# Leucines among charges: the Arg26–Asp33 surface of Marinomonas YgiN

The site examined here posed a mixed chemical problem. A short helical stretch of the target, the quinol monooxygenase YgiN from Marinomonas, offered a proline and two neighboring leucines, which reward burial against nonpolar side chains. Around them stood acidic and basic residues, which are costly to bury without a partner of opposite charge. A binder therefore had to cover the greasy patch while answering the charges at its rim. Every structure and every binding outcome described below was calculated, and none was measured.

Target, YgiN: MIHVIATIDAKPDCKQAILTELLAIRPEVLLEDGCLEYTPLALRPNTLGMEVTNHPNRLTLVEKWASEEHLKRHLETEHFLRYKAATEGLVEAVSINVFEPLA

Starting binder, a 90-residue minibinder: RRSAEEYIPLFPDTPEGRAMRYLFRILARLERSLEEENAEEALQFVGIGPEQIAKVEAIGYAPEYVEEARREYEELTRRVEALRARQAAQ

A model of the two together, with the target as the first chain:
Amino acid sequence: MIHVIATIDAKPDCKQAILTELLAIRPEVLLEDGCLEYTPLALRPNTLGMEVTNHPNRLTLVEKWASEEHLKRHLETEHFLRYKAATEGLVEAVSINVFEPLA
Amino acid sequence: RRSAEEYIPLFPDTPEGRAMRYLFRILARLERSLEEENAEEALQFVGIGPEQIAKVEAIGYAPEYVEEARREYEELTRRVEALRARQAAQ
């Protein structure tokens, strides 16, 4: 099992449009072989006294895949390629970090 | 009693087995959406179920598992309807 944290920095005023496209394919992604988790996250205000850095144009996506091979297949799916094409002009930067669980 | 996800490894990596795996993935997502009380997501998977059930029935592979999946789909759909009704009353 691998974990993925994707950071998507949208161009100005493009975050919602990217989220809309991501949510449109999410049911298809969740039904892919080896997909365990595929969750976009929003920064949540809180009163915990912890330091919070606001990135107003950022979407964070947490994923779990059964293996790196399943993740590779995901990147080749029709619905993912459709998403990439639809959002190409909306994205400023993408960072994808793959993690191995330590527990 | 086995969760829907526990059925998935029982089926081989063949066209027939993959059709069964997909059916049980729909059920597993329904179970998870109900646990999270996410009625909107659950409805998306309810909508996908009938076509996949019809497909696996037509194939005729593993009919005992298809009947089990049909019963579970009907039960999960009733639970989604109950969740929706509960949330609409708030």
């Amino acid at each position: 099992m691998i974990h993925v944290i994707a950071t998507i920095d949208a161009k100005p005023d493009c975050k919602q449009a990217i989220l809309t496209e991501l949510l449109a394919i999410r049911p298809e992604v969740l039904l892919e072989d080896g997909c365990l988790e595929y969750t976009p996250l929003a920064l949540r205000p809180n009163t915990l006294g912890m330091e919070v850095t606001n990135h107003p144009n950022r979407l964070t996506l947490v994923e779990k895949w059964a293996s790196e091979e399943h993740l590779k297949r995901h990147l080749e799916t029709e619905h993912f390629l459709r998403y990439k094409a639809a959002t190409e002009g909306l994205v400023e930067a993408v960072s994808i970090n793959v993690f191995e669980p330590l527990a | 009693r086995r969760s829907a996800e526990e059925y998935i490894p029982l089926f081989p990596d063949t066209p027939e087995g993959r059709a069964m795996r997909y059916l049980f993935r729909i059920l597993a997502r329904l179970e998870r959406s109900l646990e999270e009380e996410n009625a909107e997501e659950a409805l998306q998977f309810v909508g996908i179920g009938p076509e996949q059930i019809a497909k696996v029935e037509a194939i005729g592979y593993a009919p005992e598992y298809v009947e089990e999946a049909r019963r579970e789909y009907e039960e999960l759909t009733r639970r989604v309807e109950a969740l929706r009704a509960r949330q609409a009353a708030q």

In the starting model, helices 2 and 3 of the binder covered the target's Pro27, Leu30 and Leu31. The binder's Tyr22, Ile26, Phe45 and Ile48 supplied nonpolar contact. Its Arg25 paired with the target's Asp33, Arg32 with Glu37, and Glu41 with Arg26. Each mutant below carried several replacements and was compared with the parent, the best design to that point; it became the new parent only if predicted to bind better.

## The nonpolar patch and its rim

The first mutant combined E5D, Q44R and F45L. It was predicted to be a much poorer binder of the target than the parent. In the parent, Phe45 on helix 3 lay against the target's Pro27, Leu30 and Leu31, while Glu5 and Gln44 made only marginal contact with Leu36 and Pro27. The mutant's own binding arrangement could not be modelled with confidence, so its new contacts are unknown. Leucine is nonpolar but lacks the aromatic ring, and poorer cover of the patch may have contributed.

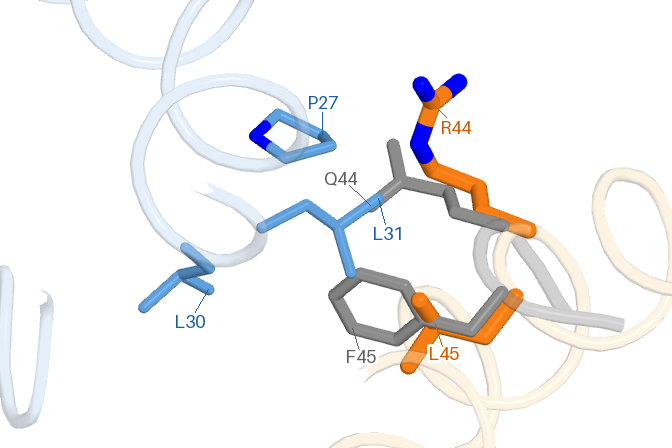
Close-up of F45L and Q44R laid onto the parent's pose, with old side chains in gray, new ones in orange and the target's Pro27, Leu30 and Leu31 in blue. Dashes in these pictures mark polar contacts in a single prediction; only those that persist from model to model count as bonds in the text.

The next mutant carried E5V, R25V and E41D. The model expected these replacements to weaken binding severely. Arg25, on helix 2, had formed a salt bridge with the target's Asp33, hydrogen-bonded through its side chain to the backbone of Leu31, and lain along Leu31, Glu32 and Asp33. Glu41, on helix 3, had paired with the target's Arg26. No reliable pose emerged for the mutant. Valine can neither carry charge nor hydrogen-bond through its side chain, so an unanswered Asp33 is a plausible part of the loss.

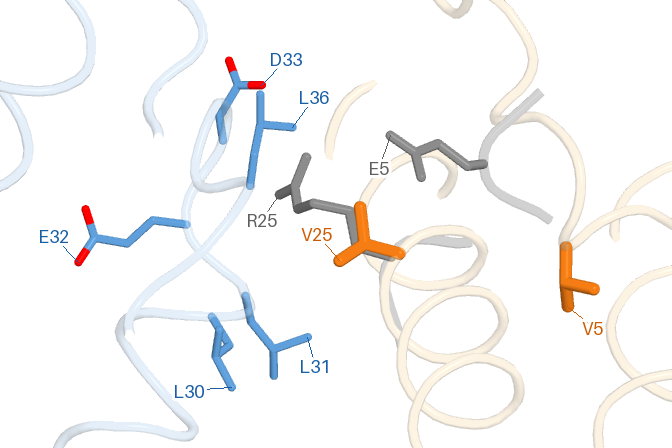
Close-up of R25V and E5V laid onto the parent's pose, with the target's Leu30, Leu31, Glu32, Asp33 and Leu36.

Y22F, I26V and F45L were then introduced together. Predicted outcome: a clear loss of affinity. All three parent residues had touched the target's Leu31, and Phe45 had also reached Pro27 and Leu30. Each replacement stayed nonpolar but was smaller than the residue it displaced. Thinner packing around Leu31 may explain the result, although the mutant's placement was too uncertain to show it.

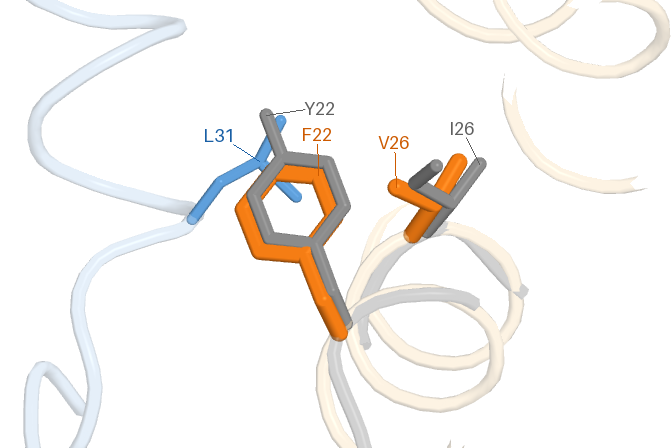
Close-up of Y22F and I26V laid onto the parent's pose, with the target's Leu31.

## The arginines of helix 2

R25M, R29D and Q44R made up the following mutant, which was computed to be a far worse binder. Arg29 sat one helical turn beyond Arg25; its side chain had hydrogen-bonded to the backbone of the target's Leu30 and Cys35 and packed on Leu30. Methionine at 25 kept some length but no charge, and aspartate at 29 reversed the charge there. Losing positive charge close to the target's Asp33 probably hurt, but the mutant's interface remained unresolved.

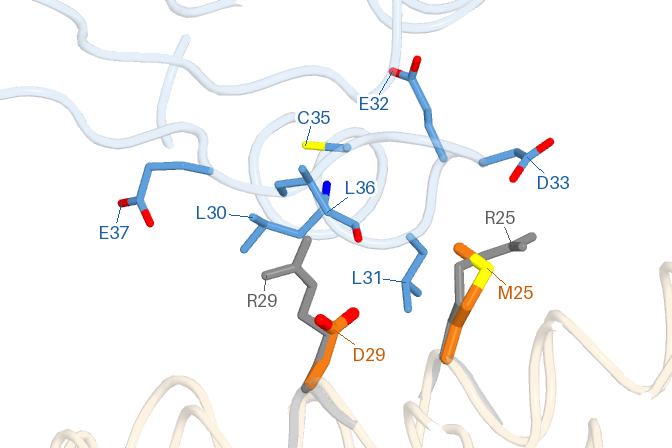
Close-up of R25M and R29D laid onto the parent's pose, with the target's Leu30, Leu31, Glu32, Asp33, Cys35, Leu36 and Glu37.

With R25K, R29K and Q44E, predicted binding was much weaker than the parent's. Both lysines preserved the positive charge of the arginines they replaced, so loss of charge at 25 and 29 cannot be the explanation. Lysine does have fewer hydrogen-bonding groups than arginine, which may have mattered where the parent side chains met the target's backbone. The modelled pose was not dependable enough to test this.

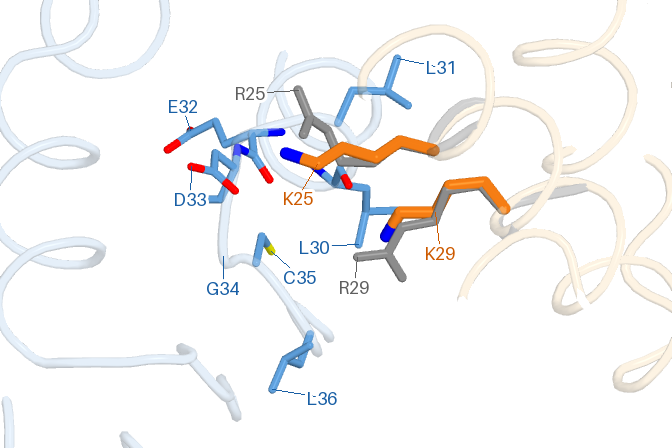
Close-up of R25K and R29K laid onto the parent's pose, with the target's Leu30, Leu31, Glu32, Asp33, Gly34, Cys35 and Leu36.

The mutant bearing R29S, R32N and F45L appeared, by prediction, to have strongly impaired binding. Arg32, farther along helix 2, had formed a salt bridge with the target's Glu37 and a side-chain hydrogen bond to the backbone of Leu36. Serine and asparagine are shorter and uncharged, and leucine again removed the ring at 45. Reduced reach and charge are reasonable suspects, though no trustworthy pose was available and the three effects cannot be separated.

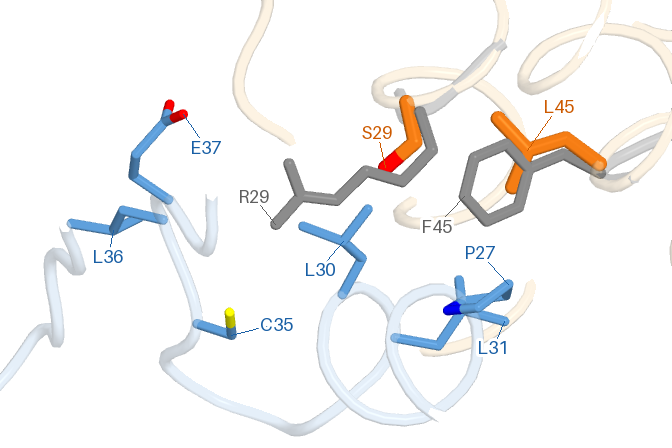
Close-up of R29S and F45L laid onto the parent's pose, with the target's Pro27, Leu30, Leu31, Cys35, Leu36 and Glu37.

## Across Leu30 and Leu31

I26A, R29Y and F45E were combined next. Relative to the parent, this was predicted to be a far poorer binder. Ile26 had packed on the target's Leu31, and Phe45 on Pro27, Leu30 and Leu31. Alanine offered less surface, while glutamate brought a negative charge to a place that had held an aromatic ring. That mismatch with the nonpolar patch is the likeliest reason, but the new arrangement was not modelled confidently.

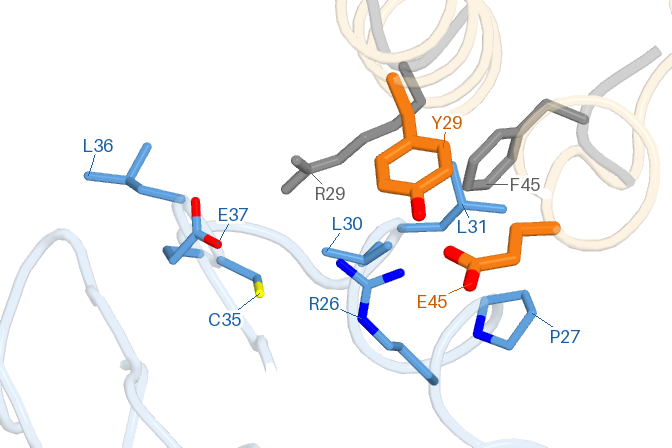
Close-up of R29Y and F45E laid onto the parent's pose, with the target's Arg26, Pro27, Leu30, Leu31, Cys35, Leu36 and Glu37.

Another mutant joined Y22K, R29Y and P63E. It was predicted to be a better binder, and it became the parent. Lys22 still packed on the target's Leu31 and added a salt bridge with Glu28. Tyr29 kept the side-chain hydrogen bond to the backbone of Leu30, gave up the one to Cys35, and now lay against both leucines. Position 63, on helix 4, had no steady target contact before or after. The binder also shifted: its Arg21 paired with the target's Asp33, and its Asp13 with Arg73, although Asp13 also came near the like-charged Asp33. The contacts of Arg32 and the Glu41–Arg26 salt bridge disappeared. Broader nonpolar contact by tyrosine may have helped, but the gain belongs to the combination.

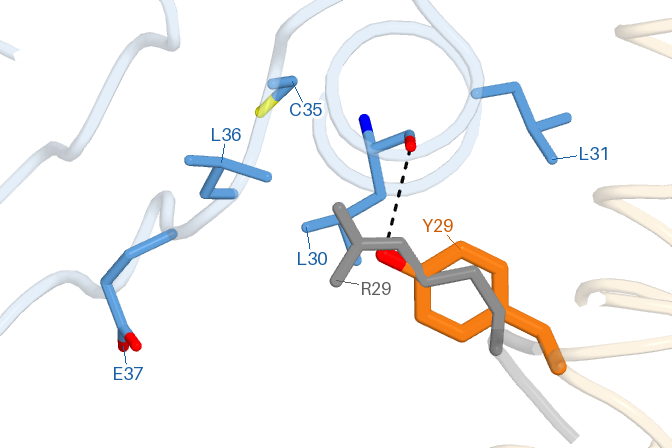
Close-up of R29Y, with the target's Leu30, Leu31, Cys35, Leu36 and Glu37.

R32K, S33F and Q52H followed. The model gave much stronger binding than the parent's, and this mutant became the parent in turn. Positions 32 and 33 on helix 2 made no steady contact with the target in either form. On helix 3, Gln52 had also been idle, whereas His52 hydrogen-bonded to the target's Glu28 and packed on Leu31. The binder's Glu41 regained its salt bridge with Arg26, while its Glu51 came close to the like-charged Glu28. Histidine can offer both a ring and a polar group, which suits this junction of leucine and glutamate, yet its share of the gain was not isolated.

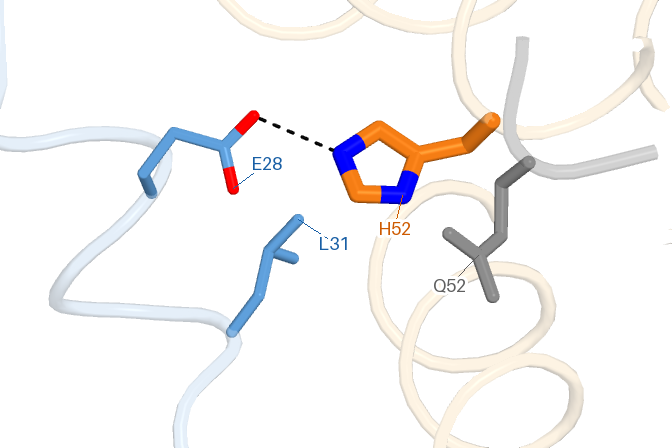
Close-up of Q52H, with the target's Glu28 and Leu31.

## The charged edge at Asp33

K22E, R25K and Y29M formed the next mutant, with a large predicted loss of affinity. Glu22 only grazed the target's Leu31, which Lys22 had packed against. Lys25 still touched Leu31 but no longer paired with Asp33, and its side chain hydrogen-bonded to the backbone of Cys35 instead. Met29 kept contact with Leu30 alone. The pose moved, and the binder's Asp13 lost its salt bridge with the target's Arg73. The weakened polar network around Asp33 may account for part of the drop.

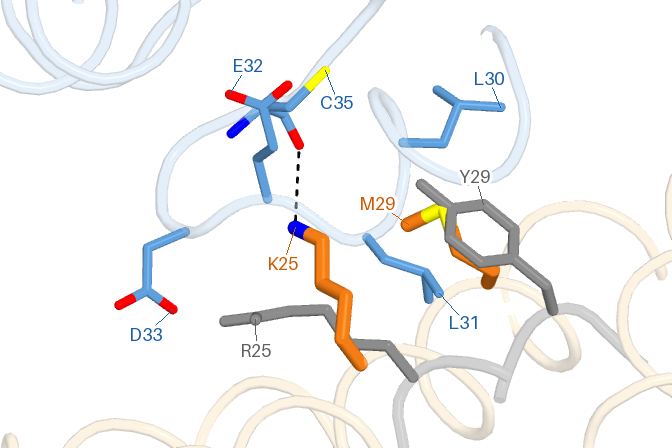
Close-up of R25K and Y29M, with the target's Leu30, Leu31, Glu32, Asp33 and Cys35.

In the mutant with R21K, R25L and I48T, binding was predicted to be far weaker. Arg21 and Arg25 had both paired with the target's Asp33; Lys21 made no steady contact, and Leu25 retained only packing on Leu31. Thr48 lost the contacts that Ile48 had made with Pro27 and Leu31. The Asp13–Arg73 salt bridge and Lys22's packing went as well. Asp33 was left without a positive partner, a likely cost.

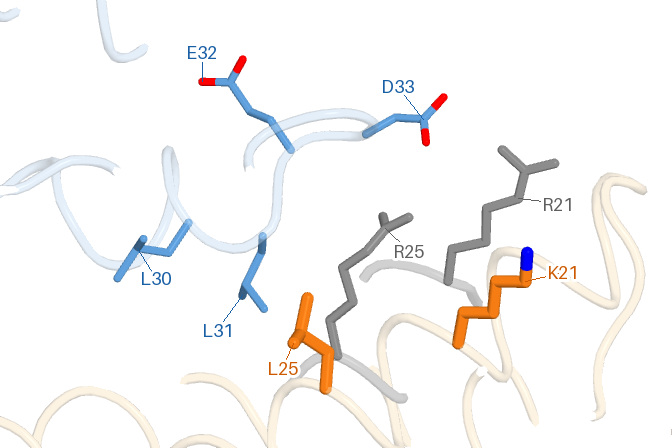
Close-up of R25L and R21K, with the target's Leu30, Leu31, Glu32 and Asp33.

D13S, R21E and Y29A were brought together in a further mutant, expected to bind the target far less well. Ser13 could not maintain the charge pairing with the target's Arg73, and Glu21 placed negative charge where Arg21 had met Asp33. Ala29 lacked both the ring and the hydroxyl of Tyr29. Charge repulsion near Asp33 is a sensible inference, but the pose was too uncertain to confirm it.

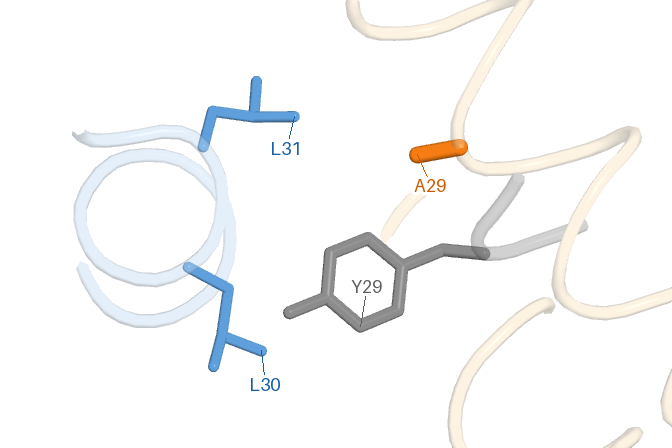
Close-up of Y29A, with the target's Leu30 and Leu31.

R21N, R25T and Q44L gave a mutant that was, by calculation, a much worse binder. Asn21 touched nothing steadily, and Thr25 packed on the target's Leu31 without reaching Asp33. Leu44 did gain packing on Pro27, and the binder's Tyr7 newly hydrogen-bonded to Asp33 and packed on Gly34 and Leu36. Against this, Asp13 lost Arg73, Tyr29 lost its hydrogen bond to Leu30, and Phe45 lost Leu31. The new neutral contact with Asp33 apparently did not compensate for two missing salt bridges.

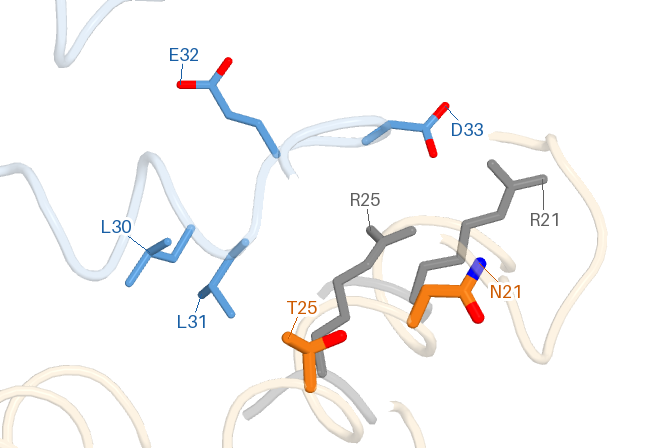
Close-up of R25T and R21N, with the target's Leu30, Leu31, Glu32 and Asp33.

D13E, R25E and Y29V were introduced as a set, and the predicted effect was a severe weakening of binding. Glu13 retained the negative charge of Asp13 but was longer. Glu25 reversed the charge that had paired with the target's Asp33, and Val29 removed the aromatic ring beside Leu30 and Leu31. Repulsion between Glu25 and Asp33 probably contributed, though no firm pose supported a detailed account.

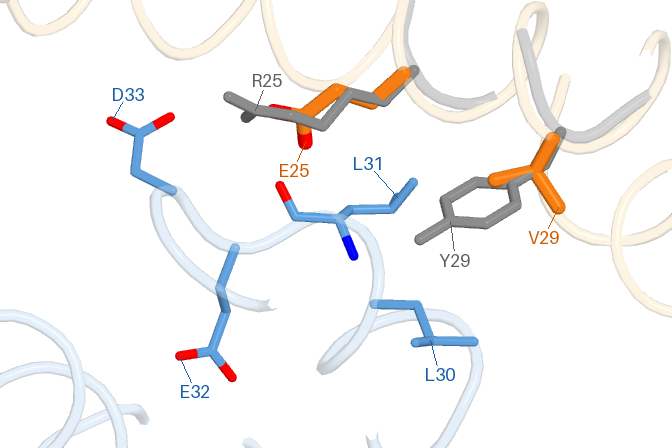
Close-up of R25E and Y29V laid onto the parent's pose, with the target's Leu30, Leu31, Glu32 and Asp33.

## Helix 3 and the Pro27 side

D13P, K22R and F45Y were tested together. This mutant appeared, in the model, to bind the target much less well. Pro13 lost the salt bridge with the target's Arg73, whereas Arg22 still packed on Leu31. Tyr45 kept Pro27 and Leu31 but not Leu30. Arg18 newly packed on Asp33, while Glu41 lost Arg26 and Ile48 lost Leu31. The missing charge pairs may have weighed on the result, but the surviving contacts do not fully explain so large a loss.

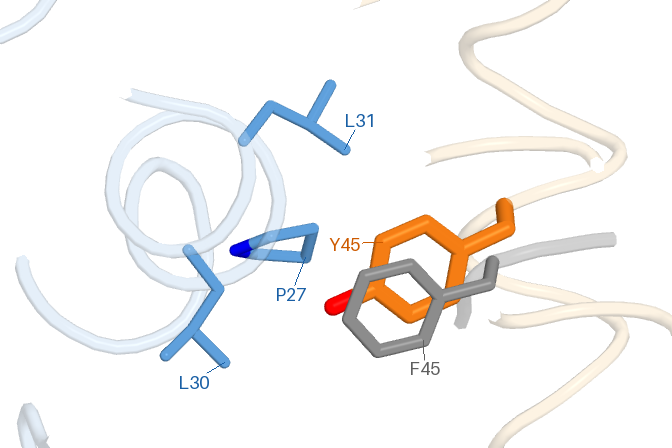
Close-up of F45Y, with the target's Pro27, Leu30 and Leu31.

A mutant with R25E, E41Q and I48L was predicted to have far lower affinity than the parent. Glu25 again set negative charge against the target's Asp33, and the neutral Gln41 could not preserve the salt bridge with Arg26. Leu48 remained nonpolar and similar in size to Ile48. Disrupted charge pairing is therefore the simplest inference, although the mutant had no confident placement on the target.

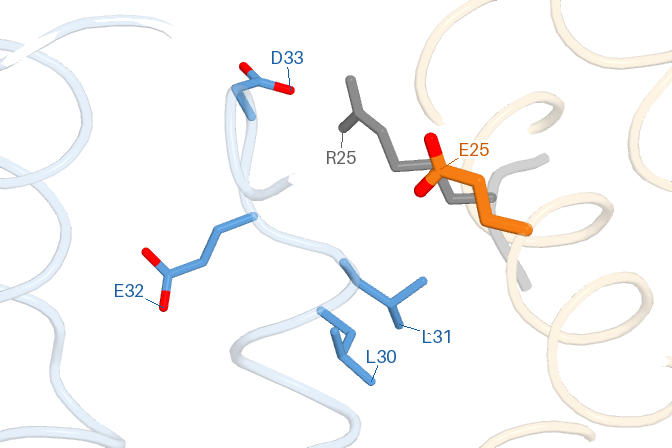
Close-up of R25E, with the target's Leu30, Leu31, Glu32 and Asp33.

## The assembled interface

The best design overall was the Y22K, R29Y and P63E mutant further altered by R32K, S33F and Q52H. It was predicted to bind far more strongly than the starting binder.

Final binder: RRSAEEYIPLFPDTPEGRAMRKLFRILAYLEKFLEEENAEEALQFVGIGPEHIAKVEAIGYAEEYVEEARREYEELTRRVEALRARQAAQ

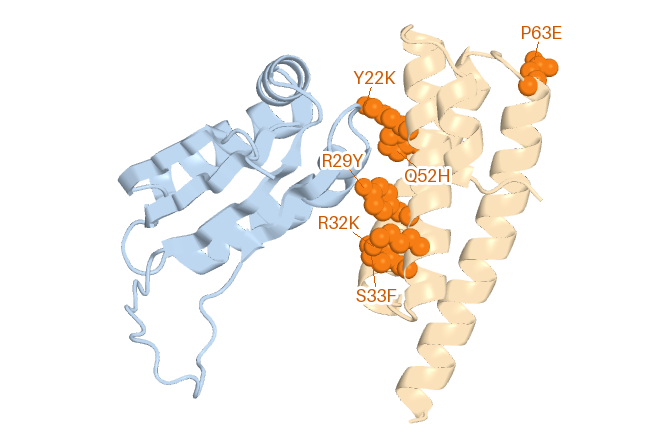
The whole final complex, with the target in pale blue, the binder in pale orange and the side chains that differ from the start shown as orange spheres.

## What this site asks of a binder

The predictions favored a nonpolar center with matched charges around it. Opposite the target's Pro27, Leu30 and Leu31, the binder's Phe45 was the preferred residue: leucine, glutamate and tyrosine there all occurred in weaker mutants. Ile26 and Ile48 completed the packing, and their replacements fared no better, though never alone. Tyrosine at 29 served the best design, but it also appeared in a failed combination, so its value depended on its surroundings.

At the target's Asp33, the predictions favored arginine at binder positions 21 and 25. Every replacement of Arg25, including lysine, accompanied a large predicted loss; acids there were especially hard to justify chemically. Asp13 and Glu41 suited the target's Arg73 and Arg26, while Lys22 and His52 combined contact with Leu31 and, in at least one model, a polar link to Glu28.

A binder for this site should thus avoid acids facing Asp33, charge against the leucines, and short neutral side chains where a salt bridge is needed. Because replacements always came in groups, these remain preferences rather than proven individual effects. The closeness of the binder's Asp13 to Asp33, and of its Glu51 to Glu28, marks places where the final design may still be imperfect.